Engineer: The target is the cell division protein SepF from Frankiaceae, possibly just one domain of it.
Target sequence: MSDDASPDEEALVFEVADYGDAHHAITAYRENGVVIVDYRAADEATQRRVADICTGASLARGFSPFRLATGVYFLTTGRFPTRTERQKFRD
Starting binder, the first parent: MKNKEEIFEEFLDRLLEENDRASYQKEVQELYDELEEQGIDEDEAYDIAYELWKKIEKKFENQ

Structure prediction before any mutation:
């Protein structure tokens, strides 16, 4: 109860186009907490691989990613995305 | 076409069958996706998915 997200809280966004970018995002997830991975700029094959990497990293921590939009994953440490975070990727 | 209450109850029933947090969190995403597919307003879909999320947190508290 002592740790609650502000309605305006925004996780750091990592734009991922290749495996190096994915590595940085996953490292941040492990070390710093909640991250958003935006892999929409990657080609189709890379997008699938990044989605799998994100899912695997989340599962290893006992969680599942939340999808904020096609090609945008929210990697959680236990909290729900804020409305602001979800709206950021809305068309 | 199912209404939002029927959709929520179907997902809640699936919650009763799962034993790990990652599976429940995936179901919250699936609930949100289904609500949007059925034309439910984004803000309302968010609120409904959040309600399911809160039940996950309560269930894990009791394990």
């Amino acid at each position: 109860m002592s740790d609650d997200a502000s309605p305006d809280e925004e996780a750091l966004v990592f734009e991922v186009a290749d495996y190096g970018d994915a590595h940085h995002a996953i490292t941040a997830y492990r070390e710093n907490g909640v991250v958003i991975v935006d892999y929409r700029a990657a080609d189709e094959a890379t997008q699938r691989r990044v989605a799998d990497i994100c899912t695997g990293a989340s599962l290893a921590r006992g969680f599942s990613p939340f999808r904020l939009a096609t090609g945008v994953y929210f990697l959680t440490t236990g909290r729900f995305p804020t409305r602001t975070e979800r709206q950021k990727f809305r068309d | 076409m199912k209404n939002k209450e029927e959709i929520f109850e179907e997902f809640l029933d699936r919650l009763l069958e799962e034993n790990d947090r990652a599976s429940y969190q995936k179901e919250v995403q699936e609930l949100y996706d289904e609500l949007e597919e059925q034309g439910i307003d984004e803000d309302e879909a968010y609120d409904i998915a959040y309600e399911l999320w809160k039940k996950i947190e309560k269930k894990f508290e009791n394990q």
Structures and binding verdicts alike are computed, the verdicts being judged from predicted interfaces; nothing here is measured.

Engineer: The first design carries Q25E, V28F and Y46K. On binder helix 2, Q25 packs against target F63 and its side chain H-bonds to the backbone of S64, while V28 sits on F66 and F80. On helix 3, Y46 packs on F80, T82, R83 and R86 and H-bonds to the backbone of P81 and R83. Before I put this on the order sheet, is it predicted to hurt binding?

Analyst: Yes, predicted binding suffers, so the parent stays. The model can't place the new side chains reliably. One plausible factor is K46, which puts a positive charge beside target arginines, but three mutations arrive together and none can be singled out.

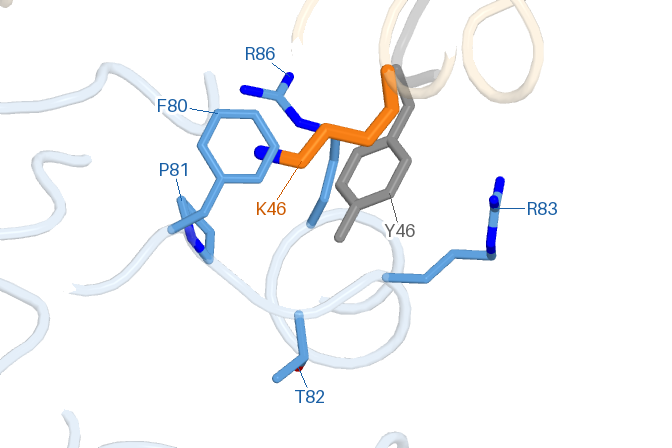
Y46K on the binder, with the old side chain in gray, the new one in orange and target residues F80, P81, T82, R83 and R86 in blue. Each close-up shows one of several predicted models, with close polar atoms joined by dashes; the text counts only contacts that most of the models share.

Engineer: Next come Q25A, Y46L and E57M. Q25 and Y46 have the contacts just described, and E57, near the end of helix 3, only grazes target G78. Is the target predicted to be bound less tightly?

Analyst: Yes, less tightly, by prediction, and the parent is kept. The new contacts can't be read with confidence. A25 can't make the side-chain H-bond to S64, and L46 has neither the ring nor the hydroxyl of tyrosine. Either loss could contribute, though the design doesn't separate them.

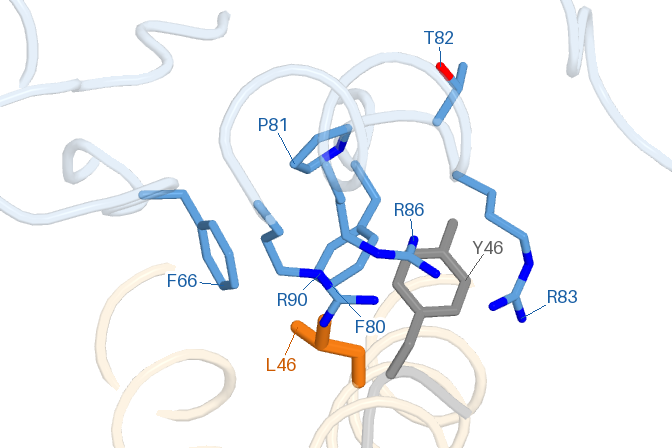
Y46L on the binder, with target residues F66, F80, P81, T82, R83, R86 and R90.

Engineer: Now a single mutation, W53F. W53 is on helix 3 and packs on target G78, R79 and F80. True or false: it is predicted to make a weaker binder?

Analyst: False; it is predicted to be a stronger one, and W53F becomes part of the parent. F53 keeps R79 and F80, gives up G78 and picks up F66. Elsewhere, A22 gains a backbone H-bond with G62, and D43 a salt bridge with R90. The likely reason is that a smaller aromatic ring suits this greasy patch better than the bulky indole.

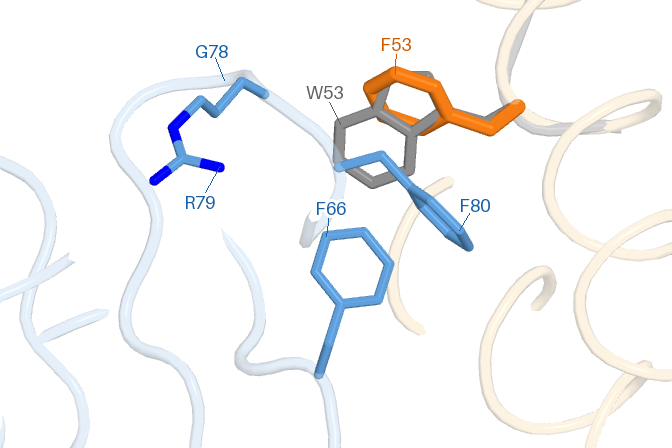
W53F on the binder, with target residues F66, G78, R79 and F80.

Engineer: With F53 in place, the next design has K26A, Q38N and K54Y. K26 brushes target S64; Q38 and K54 have no steady target contact. Might this variant be expected to bind more poorly?

Analyst: Yes, poorer binding is expected, and the parent is unchanged. None of the three replaced residues does much at the interface, and the new ones have no dependable placement, so the contacts don't explain the drop.

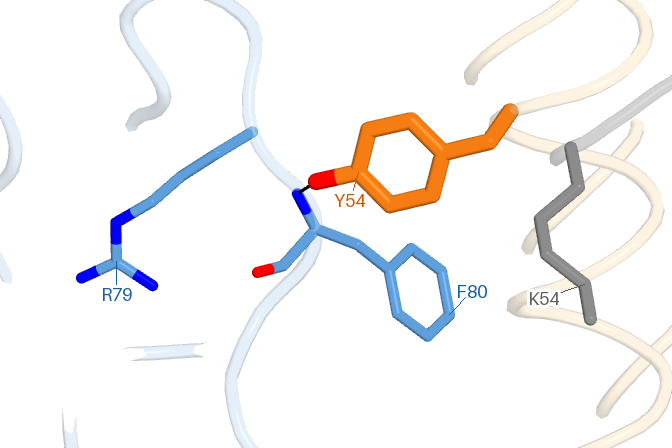
K54Y on the binder, with target residues R79 and F80.

Engineer: Then K26G alone, at that same spot on helix 2 where the lysine lightly touches S64. In which direction does it push predicted binding?

Analyst: Downward, in the predictions, so K26 stays. The interface is no longer modelled with confidence. Since so little contact is at stake, the cause may lie in the helix itself: glycine is flexible and tends to weaken helices.

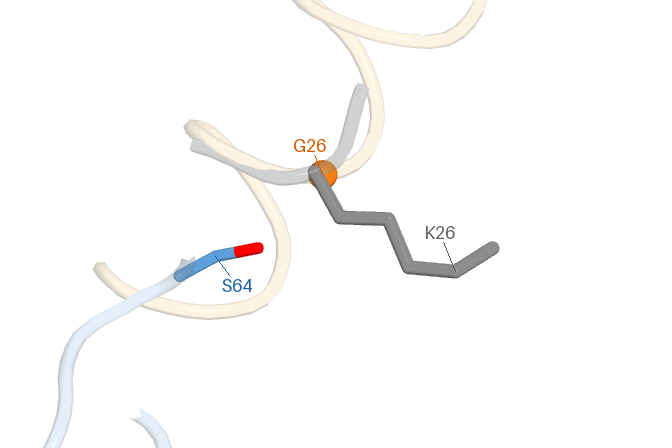
K26G on the binder, with target residue S64.

Engineer: E42D next. E42, on helix 3, forms a salt bridge with target R90. Relative to the parent, is the mutation expected to raise predicted binding or reduce it?

Analyst: Neither; predicted binding is about the same, and the parent keeps E42. D42 holds the salt bridge with R90 and adds one with R86. Both residues carry a negative charge, which is probably what matters beside these arginines.

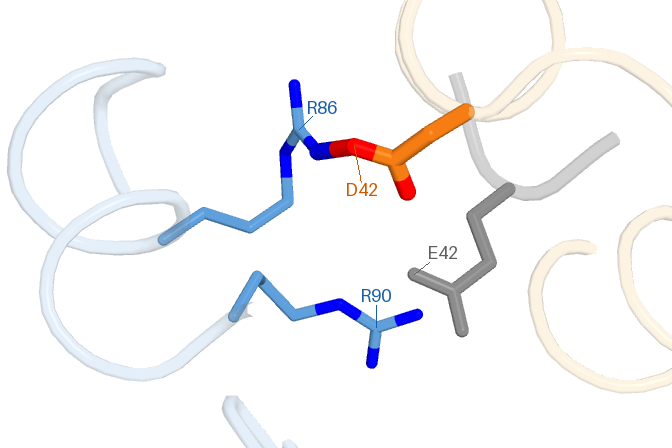
E42D on the binder, with target residues R86 and R90.

Engineer: The following design combines V28S, D33V and F53Y. V28 packs on target F66 and F80, D33 makes a salt bridge with R67, and F53 packs on F66, R79 and F80. Before it goes on the order sheet: is it predicted to hurt binding?

Analyst: Yes, badly, according to the predictions, and the parent stands. No trustworthy set of new contacts emerges. The design puts polar groups into a greasy area at 28 and 53 and removes the charge facing R67. Any of these could be costly, but their shares can't be told apart.

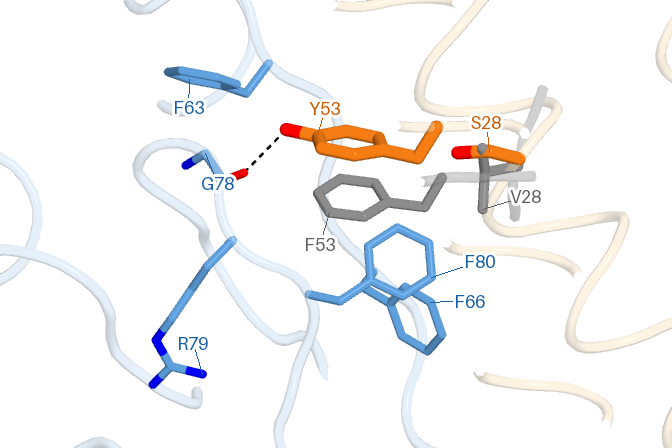
F53Y and V28S on the binder, with target residues F63, F66, G78, R79 and F80.

Engineer: Now Q25S, D33E and D43E. In this parent Q25 packs on target F63, S64 and F66 and H-bonds to the S64 backbone. D33 pairs with R67, and D43 with R83, R86 and R90. Is the target expected to be bound less tightly?

Analyst: Yes, far less tightly, as modelled; the parent is retained. The replacements can't be positioned with confidence. Both acids keep their charge, so charge alone doesn't account for the loss. The longer glutamates or the smaller S25 may fit poorly, but the bundle leaves that open.

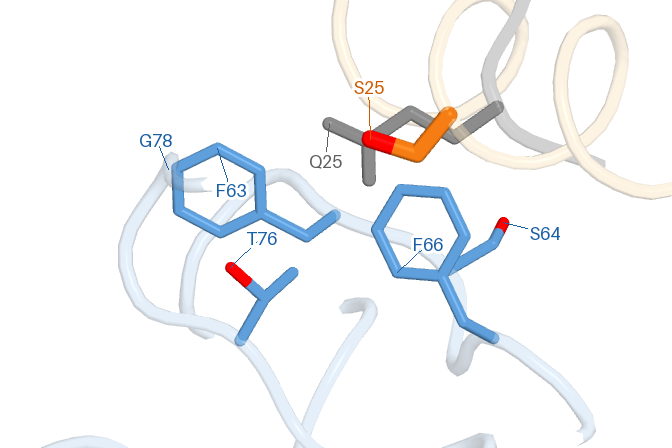
Q25S on the binder, with target residues F63, S64, F66, T76 and G78.

Engineer: Another triple: K26R, D33S and Y46M. K26 barely meets S64, D33 holds its salt bridge with R67, and Y46 packs on target F80, R83 and R86 while H-bonding to the backbone of P81 and R83. True or false: this is predicted to be a weaker binder?

Analyst: True; it is predicted to be much weaker, and nothing carries forward. The new interface isn't resolved. S33 has no charge to offer R67, and M46 has no aromatic ring, so both are reasonable suspects, with neither isolated.

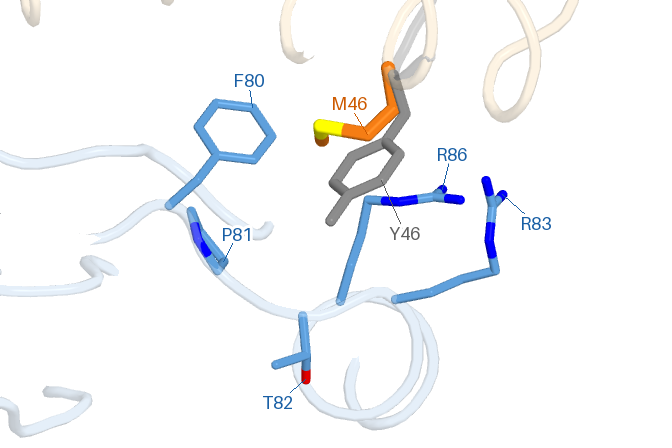
Y46M on the binder, with target residues F80, P81, T82, R83 and R86.

Engineer: D47N is on its own. D47, on helix 3, makes a salt bridge with target R83. Might the variant be expected to bind more poorly?

Analyst: No; predicted binding is similar, and the parent keeps D47. N47 replaces the salt bridge with an H-bond to R83. Nearby, E36 gains a salt bridge with R90 as D43 loses its own. A polar partner for R83 appears to be enough here, perhaps because other acids share the arginine-rich edge.

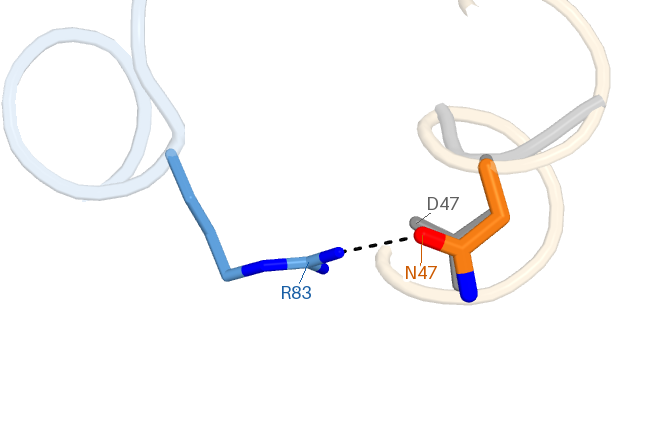
D47N on the binder, with target residue R83.

Engineer: E57I, then, by itself. E57 only grazes G78. Which way does it push predicted binding?

Analyst: Downward, by prediction, and E57 remains. I57 has no reliable pose, and the glutamate had little contact to lose, so the contacts leave the decline unexplained.

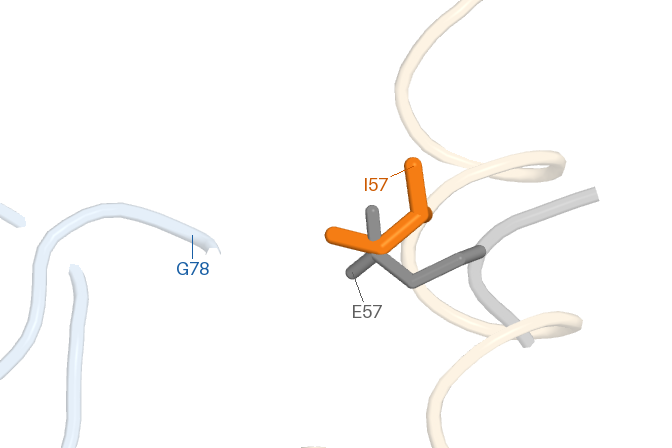
E57I on the binder, with target residue G78.

Engineer: Next, R21F, K26S and F53T. R21, early on helix 2, packs on target F63; K26 skims S64; F53 packs on F66, R79 and F80. Is predicted binding likely to rise or fall?

Analyst: Fall, most likely, and by a wide margin in the predictions; the parent holds. The new contacts are too uncertain to read. Threonine is small and has no ring to set against F66 and F80, which could explain much of the loss, but R21F and K26S change at the same time.

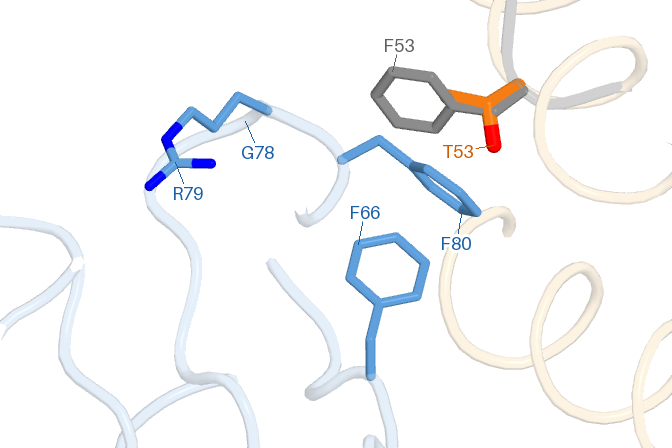
F53T on the binder, with target residues F66, G78, R79 and F80.

Engineer: Q25M comes alone. Q25 packs on F63, S64 and F66, with its side-chain H-bond to the S64 backbone. Before I order it, is it predicted to hurt binding?

Analyst: Yes, binding is predicted to suffer, and the parent keeps Q25. M25 still packs on S64 and F66 but loses F63 and the H-bond. V28 and F53 also lose F66, and D43 loses R90, while E36 gains R90 and E42 gains R86. The missing F63 contact is a likely part of the cost.

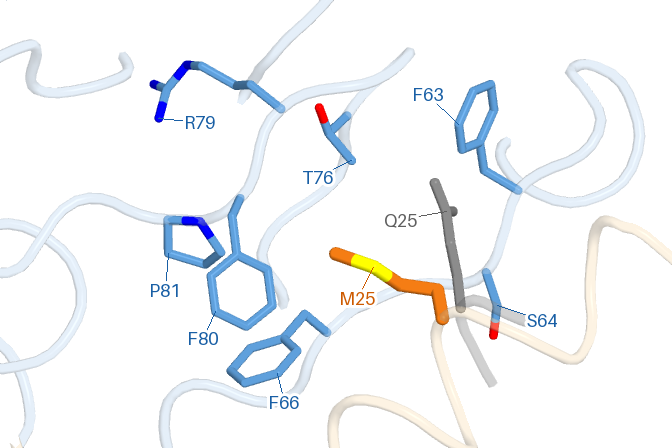
Q25M on the binder, with target residues F63, S64, F66, T76, R79, F80 and P81.

Engineer: A49M is another single mutation. A49 is on helix 3, just touching target F80. Is the target predicted to be bound less tightly?

Analyst: Yes, far less tightly, by prediction, so the alanine is kept. M49 can't be placed with confidence. The probable reason is size: a long side chain may crowd a spot where the helix lies close to the target.

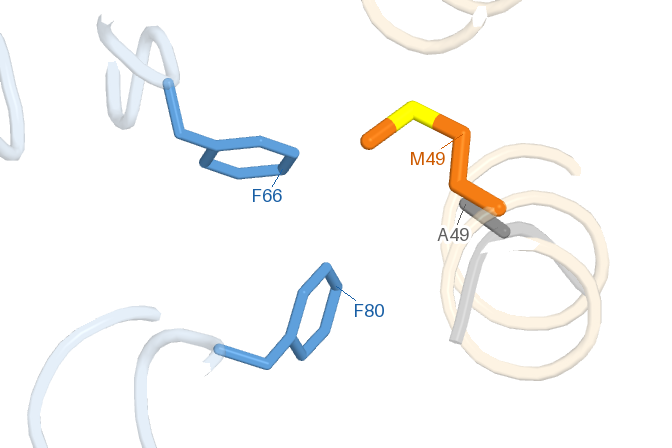
A49M on the binder, with target residues F66 and F80.

Engineer: F53L swaps one greasy residue for another, where F53 packs on F66, R79 and F80. True or false: the binder is predicted to get weaker?

Analyst: True, and the predicted drop is large, so F53 stays. The leucine's contacts aren't dependable. As this is a lone mutation, it suggests that greasiness isn't enough at 53 and that the flat aromatic ring matters.

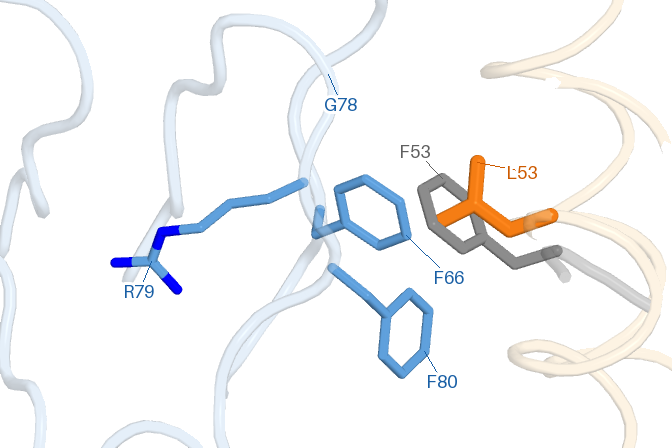
F53L on the binder, with target residues F66, G78, R79 and F80.

Engineer: Now Y24A, Q25F and Y50E together. Y24 has no steady target contact. Q25 packs on F63, S64 and F66 and H-bonds to the S64 backbone. Y50, on helix 3, packs on F80. Might this variant be expected to bind more poorly?

Analyst: No; it should bind far better, on the predictions, and all three mutations enter the parent. F25 packs on F63 without the old H-bond, E50 still packs on F80, and A24 touches nothing steadily. R21 gains G62, and A22 gains L59 and G62 but loses its backbone H-bond. D47 loses R83, and F53 loses F66. Packing one aromatic ring, F25, on another, F63, may help, but the gain belongs to the set.

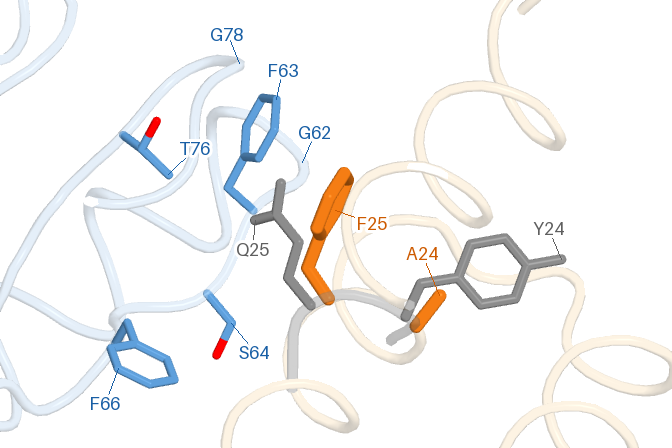
Q25F and Y24A on the binder, with target residues G62, F63, S64, F66, T76 and G78.

Engineer: From that parent, R21K, E30V and Y46F. R21 packs on G62 and F63, E30 has no steady contact, and Y46 now packs on F66, F80 and R86. In which direction does this push predicted binding?

Analyst: Upward, by prediction, and these three are carried forward too. K21 keeps both of its contacts and V30 still has none. F46 holds F66, F80 and R86 and adds P81, T82 and R83. E42 gains a backbone H-bond to R86, D43 a salt bridge with R86, and D47 one with R83. Keeping a ring at 46 while dropping its polar hydroxyl may suit this surface, though the gain is shared.

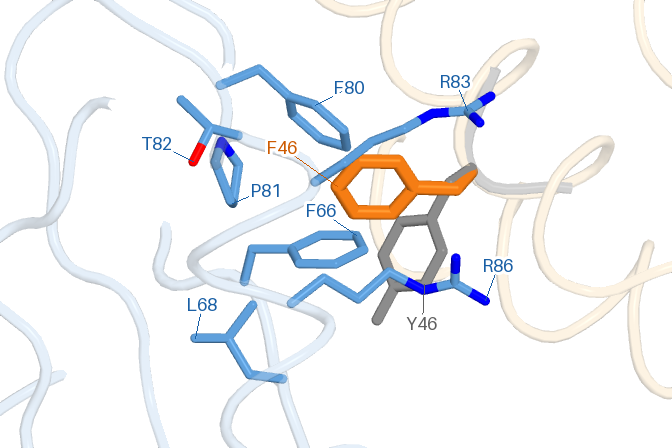
Y46F on the binder, with target residues F66, L68, F80, P81, T82, R83 and R86.

Engineer: Next, V28W, E50T and F53G. V28 packs on F66 and F80, E50 on F80, and F53 on T76, G78, R79 and F80. Relative to the parent, is predicted binding likely to go up or down?

Analyst: Down, most likely, and by a lot in the predictions; the parent stands. W28 keeps its contacts and adds P81, and T50 still packs on F80, but G53 is left with only a faint touch on F80. A22 loses L59, E42 its backbone H-bond, and F46 its F80 contact. The vanished side chain at 53 is the likeliest culprit, though not an isolated one.

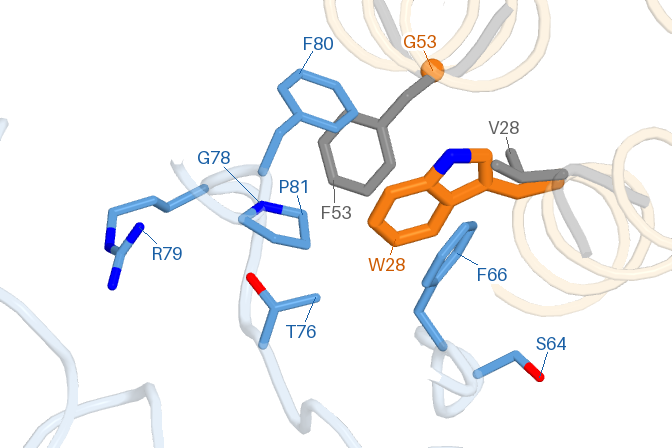
V28W and F53G on the binder, with target residues S64, F66, T76, G78, R79, F80 and P81.

Engineer: So which design finishes as the best?

Analyst: The parent that carries W53F, Y24A, Q25F, Y50E, R21K, E30V and Y46F. It is predicted to bind far better than the starting design, with a confidently modelled interface.
Best design: MKNKEEIFEEFLDRLLEENDKASAFKEVQVLYDELEEQGIDEDEAFDIAEELFKKIEKKFENQ

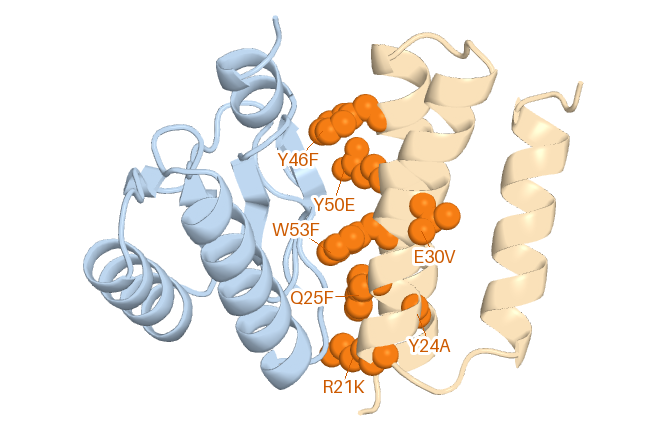
The whole final complex, target in pale blue and binder in pale orange, with the side chains that differ from the start as orange spheres.

Engineer: What does this target want from a binder?

Analyst: The predictions favor a greasy, aromatic core flanked by acids. Position 53 is the clearest case: phenylalanine beats tryptophan, and leucine alone is far worse. Tyrosine, threonine and glycine also fail there, but only in company. At 46, an aromatic ring is favored to cover F80 and the neighboring arginines; lysine, leucine and methionine all sit in losing groups. At 25, phenylalanine against F63 belongs to a winning set, while methionine alone loses. V28 is best left as it is, though its replacements were never tested singly.

Around that core, the arginines call for negative charge: D33 for R67, and E42, D43 and D47 for R83, R86 and R90. There is some tolerance, since E42D and D47N are each neutral, but every design that changes D33 does far worse, always alongside other mutations. A49 should stay small. Avoid glycine at 26 and isoleucine at 57 too: those residues hardly touch the target, yet each of these mutations alone is predicted to weaken binding.